User: The target is a DUF5348 domain-containing protein from Paenibacillus: MKVMNEFYYLRELSRDEINSMFDKLTEIWDISNHYWFPLYDTNVNSVIAFDSVAFESHFGFVKLREILNDINEIIEIRESRYKGYIVKLESFEPSYESIGEGYWFDENMNWIIYCSHEGSTTFGGEWLINSIKNDWNDWEKHIFYVTQ

The starting design is an 81-residue minibinder: MTLEEQIKEIQKEYGEKDLKKFAKELRKFRRELWRNKPDDISDDDVFLFEFILSSLGDFIRSGKKPPSFEEKLEIAKEAKQ

This is the structural model for those sequences.
Amino acid sequence: MKVMNEFYYLRELSRDEINSMFDKLTEIWDISNHYWFPLYDTNVNSVIAFDSVAFESHFGFVKLREILNDINEIIEIRESRYKGYIVKLESFEPSYESIGEGYWFDENMNWIIYCSHEGSTTFGGEWLINSIKNDWNDWEKHIFYVTQ
Amino acid sequence: MTLEEQIKEIQKEYGEKDLKKFAKELRKFRRELWRNKPDDISDDDVFLFEFILSSLGDFIRSGKKPPSFEEKLEIAKEAKQ
């Protein structure tokens, strides 16, 4: 029997759930139709990408969890192995190092977080973005840019 | 056709003109492949995608393209004459 990590995950998603969620993410966040990593050609408003190292080391996961404190459960979907989980907020650390390329979002998909191979952490959702900006006084210095 | 050969076909169609488009199409291909055959996902196949996407990320971040390397060599060749 596969042992779920009690500190990170409440349950594993079924294949049908992952398929349905990717379909909804494509509809709501346009994750398949534009080059979303790094933010280059997306038509979706209210998205911003930060340098992953800067976000993780300067802003940090503790402050991120405090912003999300009203959210009981977070959905995690991993691109590399097509796996998905319900994640506990208290263990929530969205990083490329932990899961590779992947998405995190709430059940209603009001916000989204994405980690890329390019070293970007992308946030979607005006409320989440504004909360980060309000708690990170030099956030403009850490925006992830891609040269042409 | 092997996975590597399939990826090379995607590269031929997109990768010479636009590395960002190649990376996008490769991610789209991976998602559709996994969506249809999750029971056959091997560690070797996962590694192949991760290796190629990481390499593309390096080129995209640097702004370099393969033709720019050829252009640099051509300029150096002309400077010698």

How does it sit on the target?

Expert: All structures and binding outcomes here are computed, with no experiment behind them. The binder's second helix presents Arg27, Arg30, Arg31 and Arg35 to the target's acidic Glu118, Glu101, Glu79 and Asp23. From its third helix, Asp43 pairs with target Arg81, while Glu50 and Leu53 meet target His117.

User: In the first trial, does the binder gain or lose affinity with lysine 28 to glutamate and glutamate 50 to leucine?

Expert: It is predicted to lose a great deal, with no reliable pose. Lys28 only grazes target Ser32, but Glu50 hydrogen-bonds to target His117, which a leucine side chain cannot do. Either substitution could be responsible.

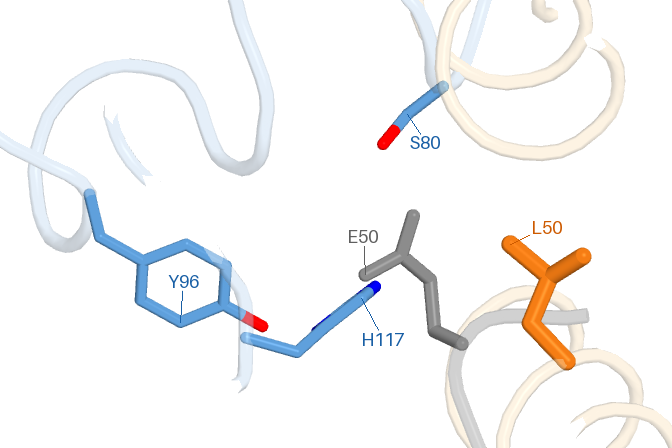
Glutamate 50 to leucine, overlaid on the earlier pose near target Ser80 and His117, with the old side chain gray, the new orange and target residues blue. Throughout, dashed lines are the polar contacts of just the one model drawn; some don't hold up in repeat predictions, and the text doesn't count them.

User: Lysine 20 to isoleucine, lysine 37 to leucine and isoleucine 41 to proline would impair recognition. True?

Expert: True, and severely: the prediction finds no convincing placement. Lys20 rests on target Tyr35 and Tyr40, while the other two make only glancing contact from a loop. Proline might distort that loop, or isoleucine lack lysine's reach.

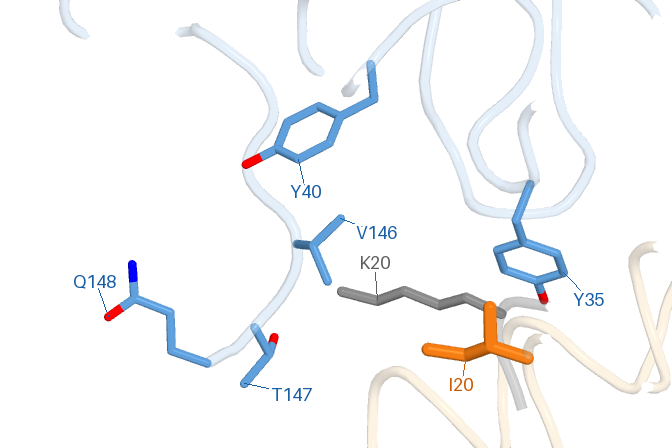
Lysine 20 to isoleucine, with target Tyr35, Tyr40 and Val146.

User: Is binding better or worse after arginine 35 to lysine, isoleucine 41 to leucine and serine 54 to glutamate?

Expert: Far worse in the model, and the pose is uncertain. Arg35 pairs with target Asp23 and lies against Asn19 and Tyr82. Lysine keeps the charge but may not reproduce that fit, and Glu54 adds a charge near target His117.

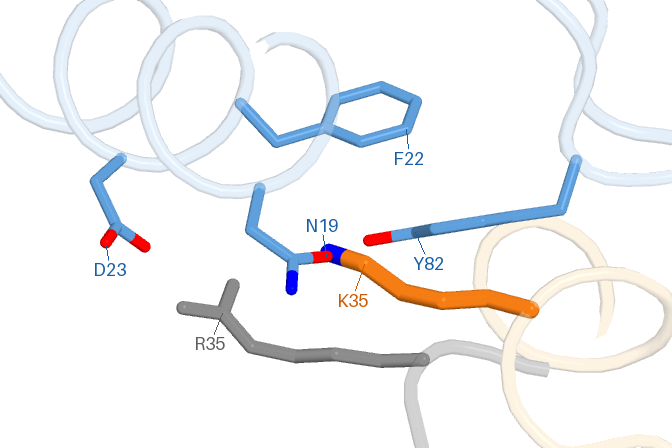
Arginine 35 to lysine, overlaid on the earlier pose near target Asn19, Asp23 and Tyr82.

User: Explain how affinity responds to glutamate 50 to aspartate with arginine 61 to leucine.

Expert: Predicted affinity drops sharply, leaving no trustworthy pose. The shorter aspartate may fall short of target His117, and leucine cannot replace Arg61's hydrogen bond to the backbone of target Glu118.

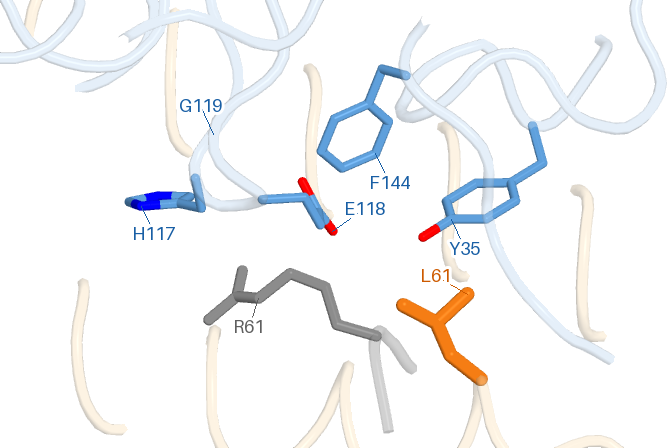
Arginine 61 to leucine, overlaid on the earlier pose near target Glu118 and Phe144.

User: Would arginine 31 to tyrosine with leucine 53 to histidine impair recognition?

Expert: Yes, heavily, by prediction; no clear binding mode emerges. Arg31 pairs with target Glu79, hydrogen-bonds to Ser32 and Tyr103, and lies against Phe22 and Ile31. A neutral ring probably cannot do all that, though Leu53's contact with target His117 is also at stake.

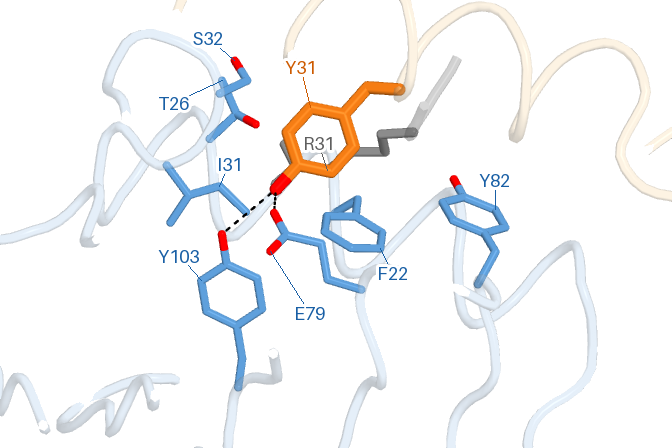
Arginine 31 to tyrosine, with target Phe22, Ser32, Glu79 and Tyr103.

User: Better or worse after arginine 27 to lysine, leucine 33 to tyrosine and tryptophan 34 to asparagine?

Expert: Better, as modelled, so this becomes the incumbent. Lys27 keeps the salt bridges to target Glu101 and Glu118 and adds a hydrogen bond to Tyr114. Asn34 still touches target Tyr82, and trades a bond to Ser80's backbone for bonds to the backbone of Glu79 and to Arg15. Position 33 makes no lasting contact either way. Binder Arg30 also gains a bond to target His117. Smaller polar side chains may fit better here, but no substitution is isolated.

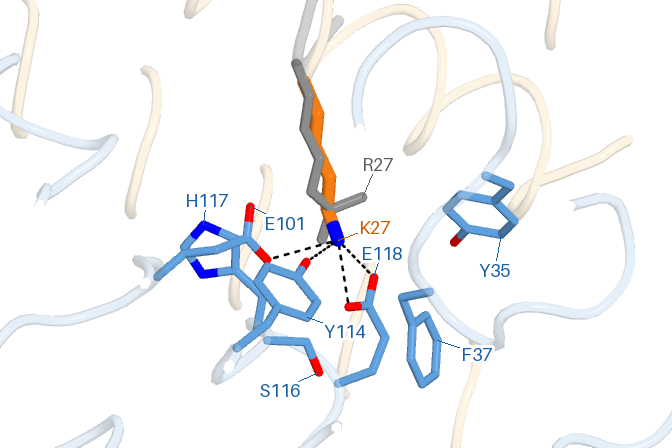
Arginine 27 to lysine, with target Glu101, Tyr114 and Glu118.

User: Against that incumbent, is affinity gained or lost with lysine 20 to tyrosine, lysine 24 to leucine and arginine 35 to lysine?

Expert: Lost, the prediction says. Tyr20 touches more of the target, adding Pro38 and Tyr40, but Leu24 gives up a salt bridge to target Asp41, and Lys35 one to Asp23. The extra packing apparently does not repay the lost charge pairs.

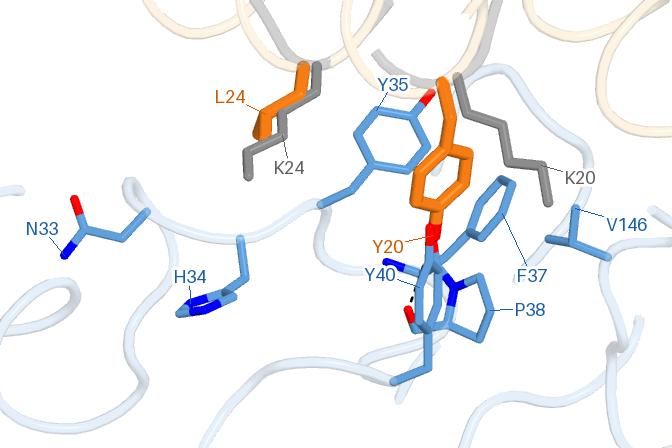
Lysine 20 to tyrosine and lysine 24 to leucine, with target His34, Tyr35, Pro38 and Tyr40.

User: Lysine 27 to methionine with arginine 61 to histidine would impair recognition. True?

Expert: True; predicted recognition weakens. Methionine resembles lysine in length but is uncharged, and the bonds to target Glu101, Glu118 and Tyr114 disappear, a plausible cause. His61 also lets go of target Glu118's backbone, meeting Phe144 and Thr147 instead.

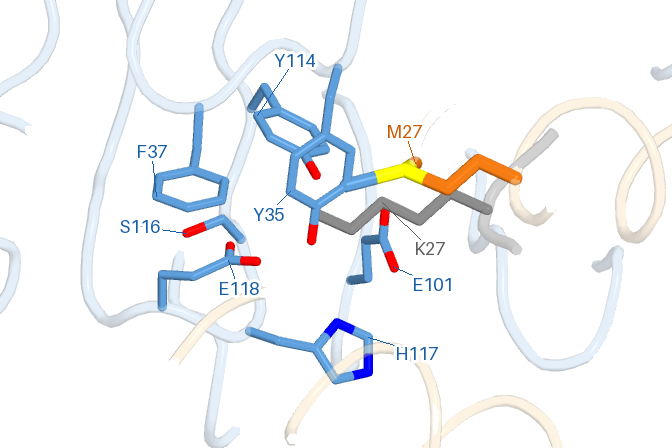
Lysine 27 to methionine, with target Glu101, Tyr114 and Glu118.

User: Would it bind better or worse after lysine 27 to arginine, asparagine 34 to tryptophan and lysine 37 to leucine?

Expert: Much worse, according to the model. Arg27 keeps target Glu101 but exchanges Glu118 and Tyr114 for Trp36's backbone. Positions 34 and 37 retain their contacts, while binder Arg30 and Glu50 both lose hydrogen bonds to target His117. The bulkier pair at 27 and 34 may shift the fit.

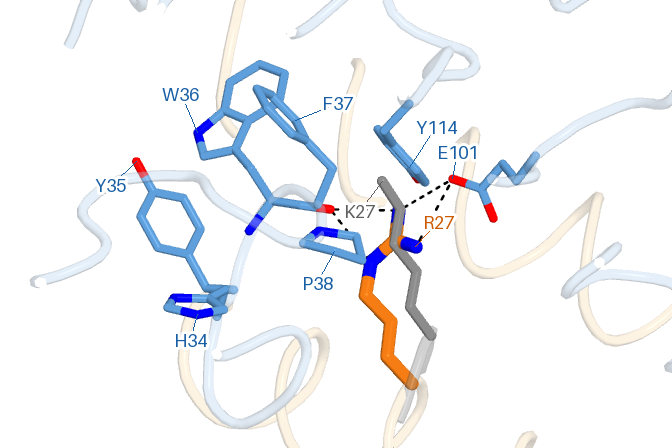
Lysine 27 to arginine, with target Trp36, Glu101 and Tyr114.

User: What happens to affinity with arginine 31 to histidine, isoleucine 41 to threonine and isoleucine 60 to valine?

Expert: The computed loss is large. His31 still hydrogen-bonds to target Ser32 and Glu79, but the salt bridge and the bonds to Tyr103 and Ile31 vanish. Thr41 leaves target Arg81, and Val60 loses already faint contacts. All three side chains are smaller, so reach may be the problem.

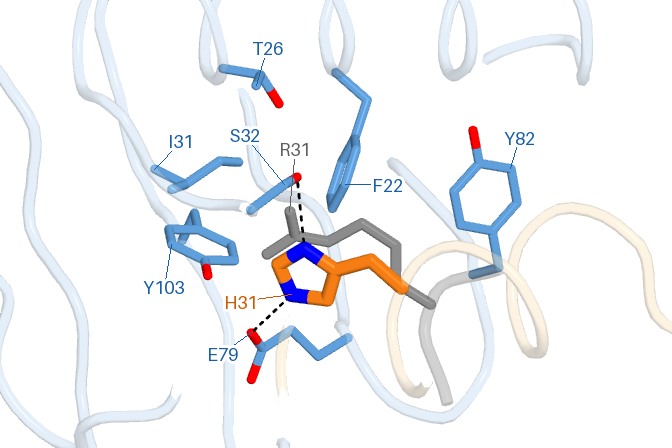
Arginine 31 to histidine, with target Ile31, Ser32, Glu79 and Tyr103.

User: Is it true that lysine 27 to arginine, arginine 35 to leucine and aspartate 43 to glutamate would impair recognition?

Expert: Yes, greatly, in the prediction. Arg27 keeps both salt bridges but misses target Tyr114, and Glu43 still pairs with target Arg81. Leu35 holds only target Tyr82, dropping Asn19 and Asp23, which again suggests that the Asp23 pairing matters.

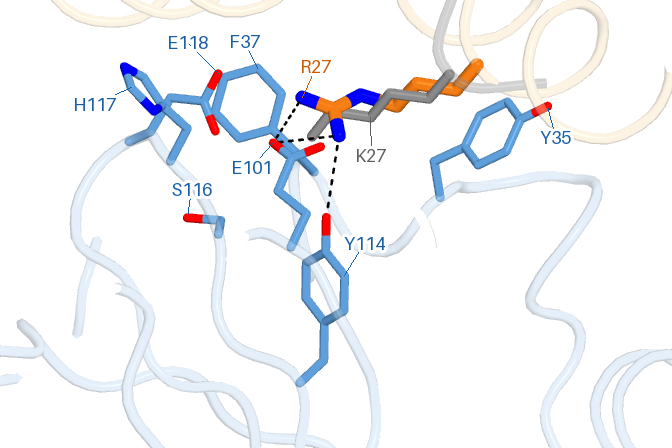
Lysine 27 to arginine, with target Glu101, Tyr114 and Glu118.

User: Better or worse after lysine 20 to leucine and asparagine 34 to tryptophan?

Expert: Far worse is the expectation, with no dependable pose. Lys20's contacts with target Tyr35 and Val146 are at risk, as is Asn34's fit beside target Glu79 and Tyr82. The starting design accommodates Trp34, so bulk alone is an incomplete explanation.

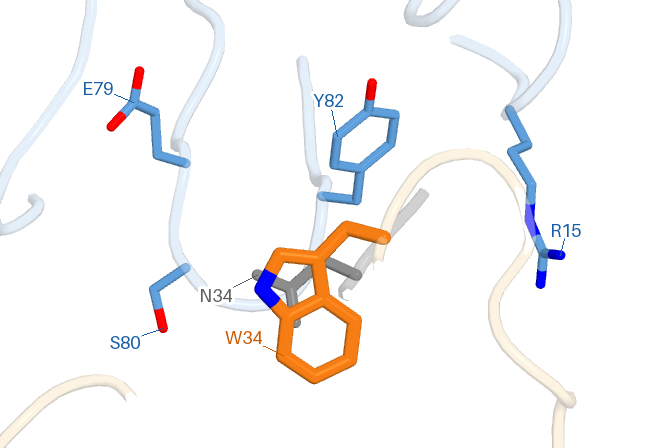
Asparagine 34 to tryptophan, with target Arg15, Glu79 and Tyr82.

User: Does asparagine 34 to glutamine with glycine 57 to histidine gain or lose affinity?

Expert: It loses predicted affinity. Gln34 adds a hydrogen bond to target Tyr82's backbone, and His57 bonds to target Tyr35 and presses against His117 and Glu118. However, binder Arg30 and Arg31 lose bonds to target His117 and Ile31, so the larger side chains may gain contacts at their neighbours' expense.

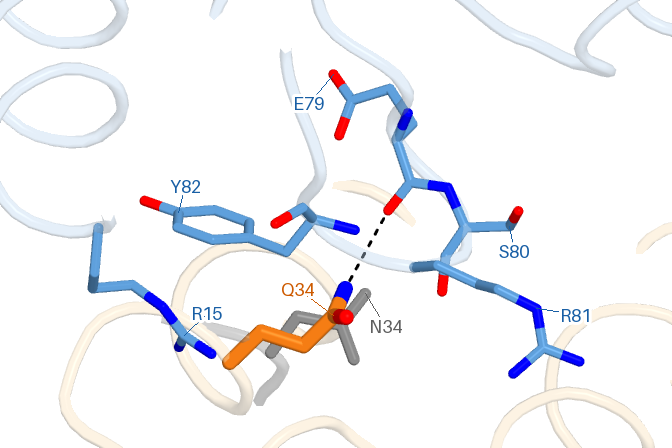
Asparagine 34 to glutamine, with target Arg15, Glu79 and Tyr82.

User: Lysine 27 to leucine, arginine 30 to histidine and aspartate 43 to glutamine would impair recognition. True?

Expert: True, drastically so in the model, which settles on no pose. Lys27 and Arg30 both pair with target Glu101, and Asp43 with target Arg81. Largely neutralizing all three probably removes much of the charge matching.

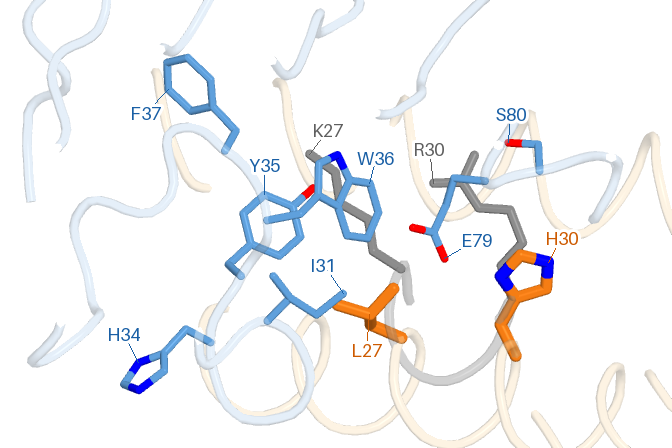
Lysine 27 to leucine and arginine 30 to histidine, with target Tyr35, Phe37 and Glu79.

User: Is binding better or worse after lysine 24 to threonine, arginine 35 to valine and glutamate 50 to aspartate?

Expert: Much worse by prediction, without a credible pose. Thr24 and Val35 cannot form the salt bridges to target Asp41 and Asp23, and Asp50 may not reach target His117. Their shares cannot be separated.

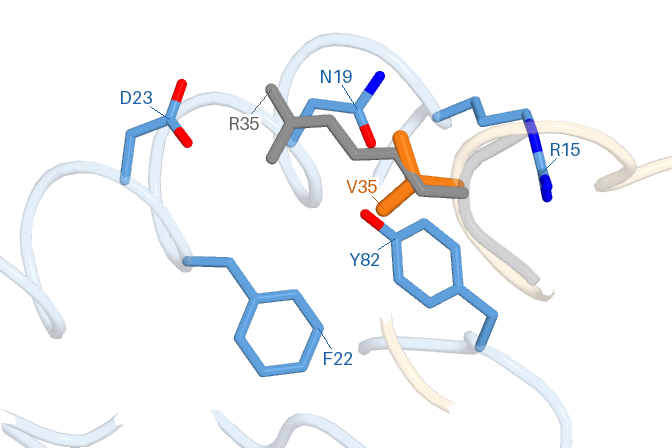
Arginine 35 to valine, overlaid on the earlier pose near target Asn19, Asp23 and Tyr82.

User: Is affinity gained or lost with lysine 37 to leucine and lysine 72 to methionine?

Expert: Gained, as computed, making this the new incumbent. Position 37 bonds to target Arg15 through its own backbone, so leucine preserves that link. Position 72, in the fourth helix, stays off the interface. These contacts do not explain the gain, though removing a positive charge near target Arg15 might help. Leu37's earlier poor showings probably reflect its companion substitutions.

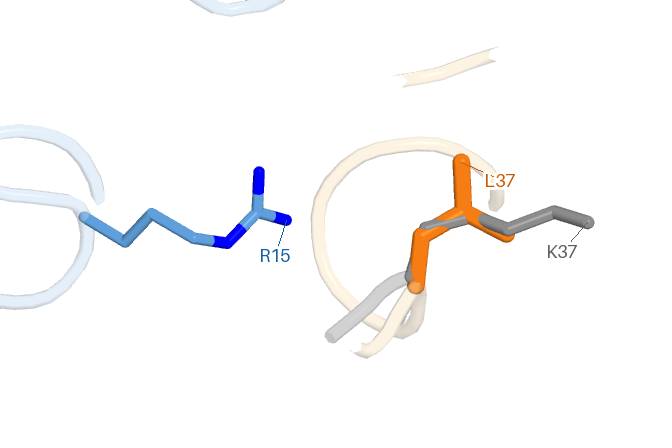
Lysine 37 to leucine, with target Arg15.

User: Which design is best overall?

Expert: That one, predicted to bind far better than the start, with a confidently modelled interface. It carries Lys27, Tyr33, Asn34, Leu37 and Met72: MTLEEQIKEIQKEYGEKDLKKFAKELKKFRREYNRNLPDDISDDDVFLFEFILSSLGDFIRSGKKPPSFEEMLEIAKEAKQ

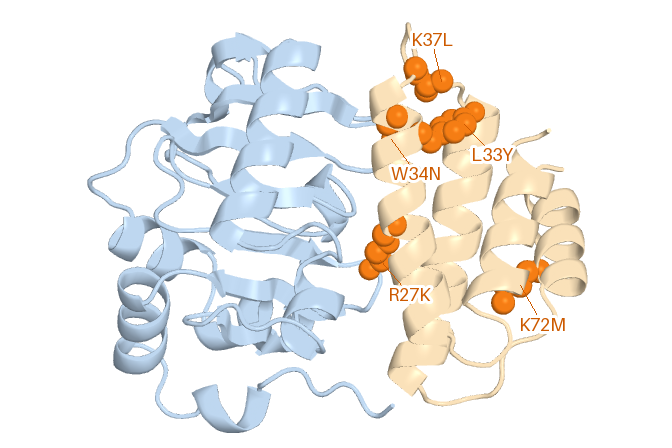
The final complex, with the target pale blue, the binder pale orange and side chains that differ from the start as orange spheres.

User: What does this target want from a binder?

Expert: The predictions favor long, positive side chains along the second helix: Lys24 for target Asp41, Lys27 for Glu101, Glu118 and Tyr114, Arg30 for Glu101 and His117, Arg31 for Glu79 and Tyr103, and Arg35 for Asp23. They also favor a compact, polar Asn34 against the target backbone at Glu79 and Ser80, and Lys20 lying along target Tyr40 and Val146.

On the third helix, they favor acidic Asp43 for target Arg81, full-length Glu50 for His117, and Arg61 for Asp51 and Glu118's backbone. Loop position 37 accepts a hydrophobic residue.

They argue against neutralizing or shortening the charged anchors, or adding bulk at 34 and 57 merely to make more contacts. Since every trial combines substitutions, the support is firmer for this overall pattern than for any single residue.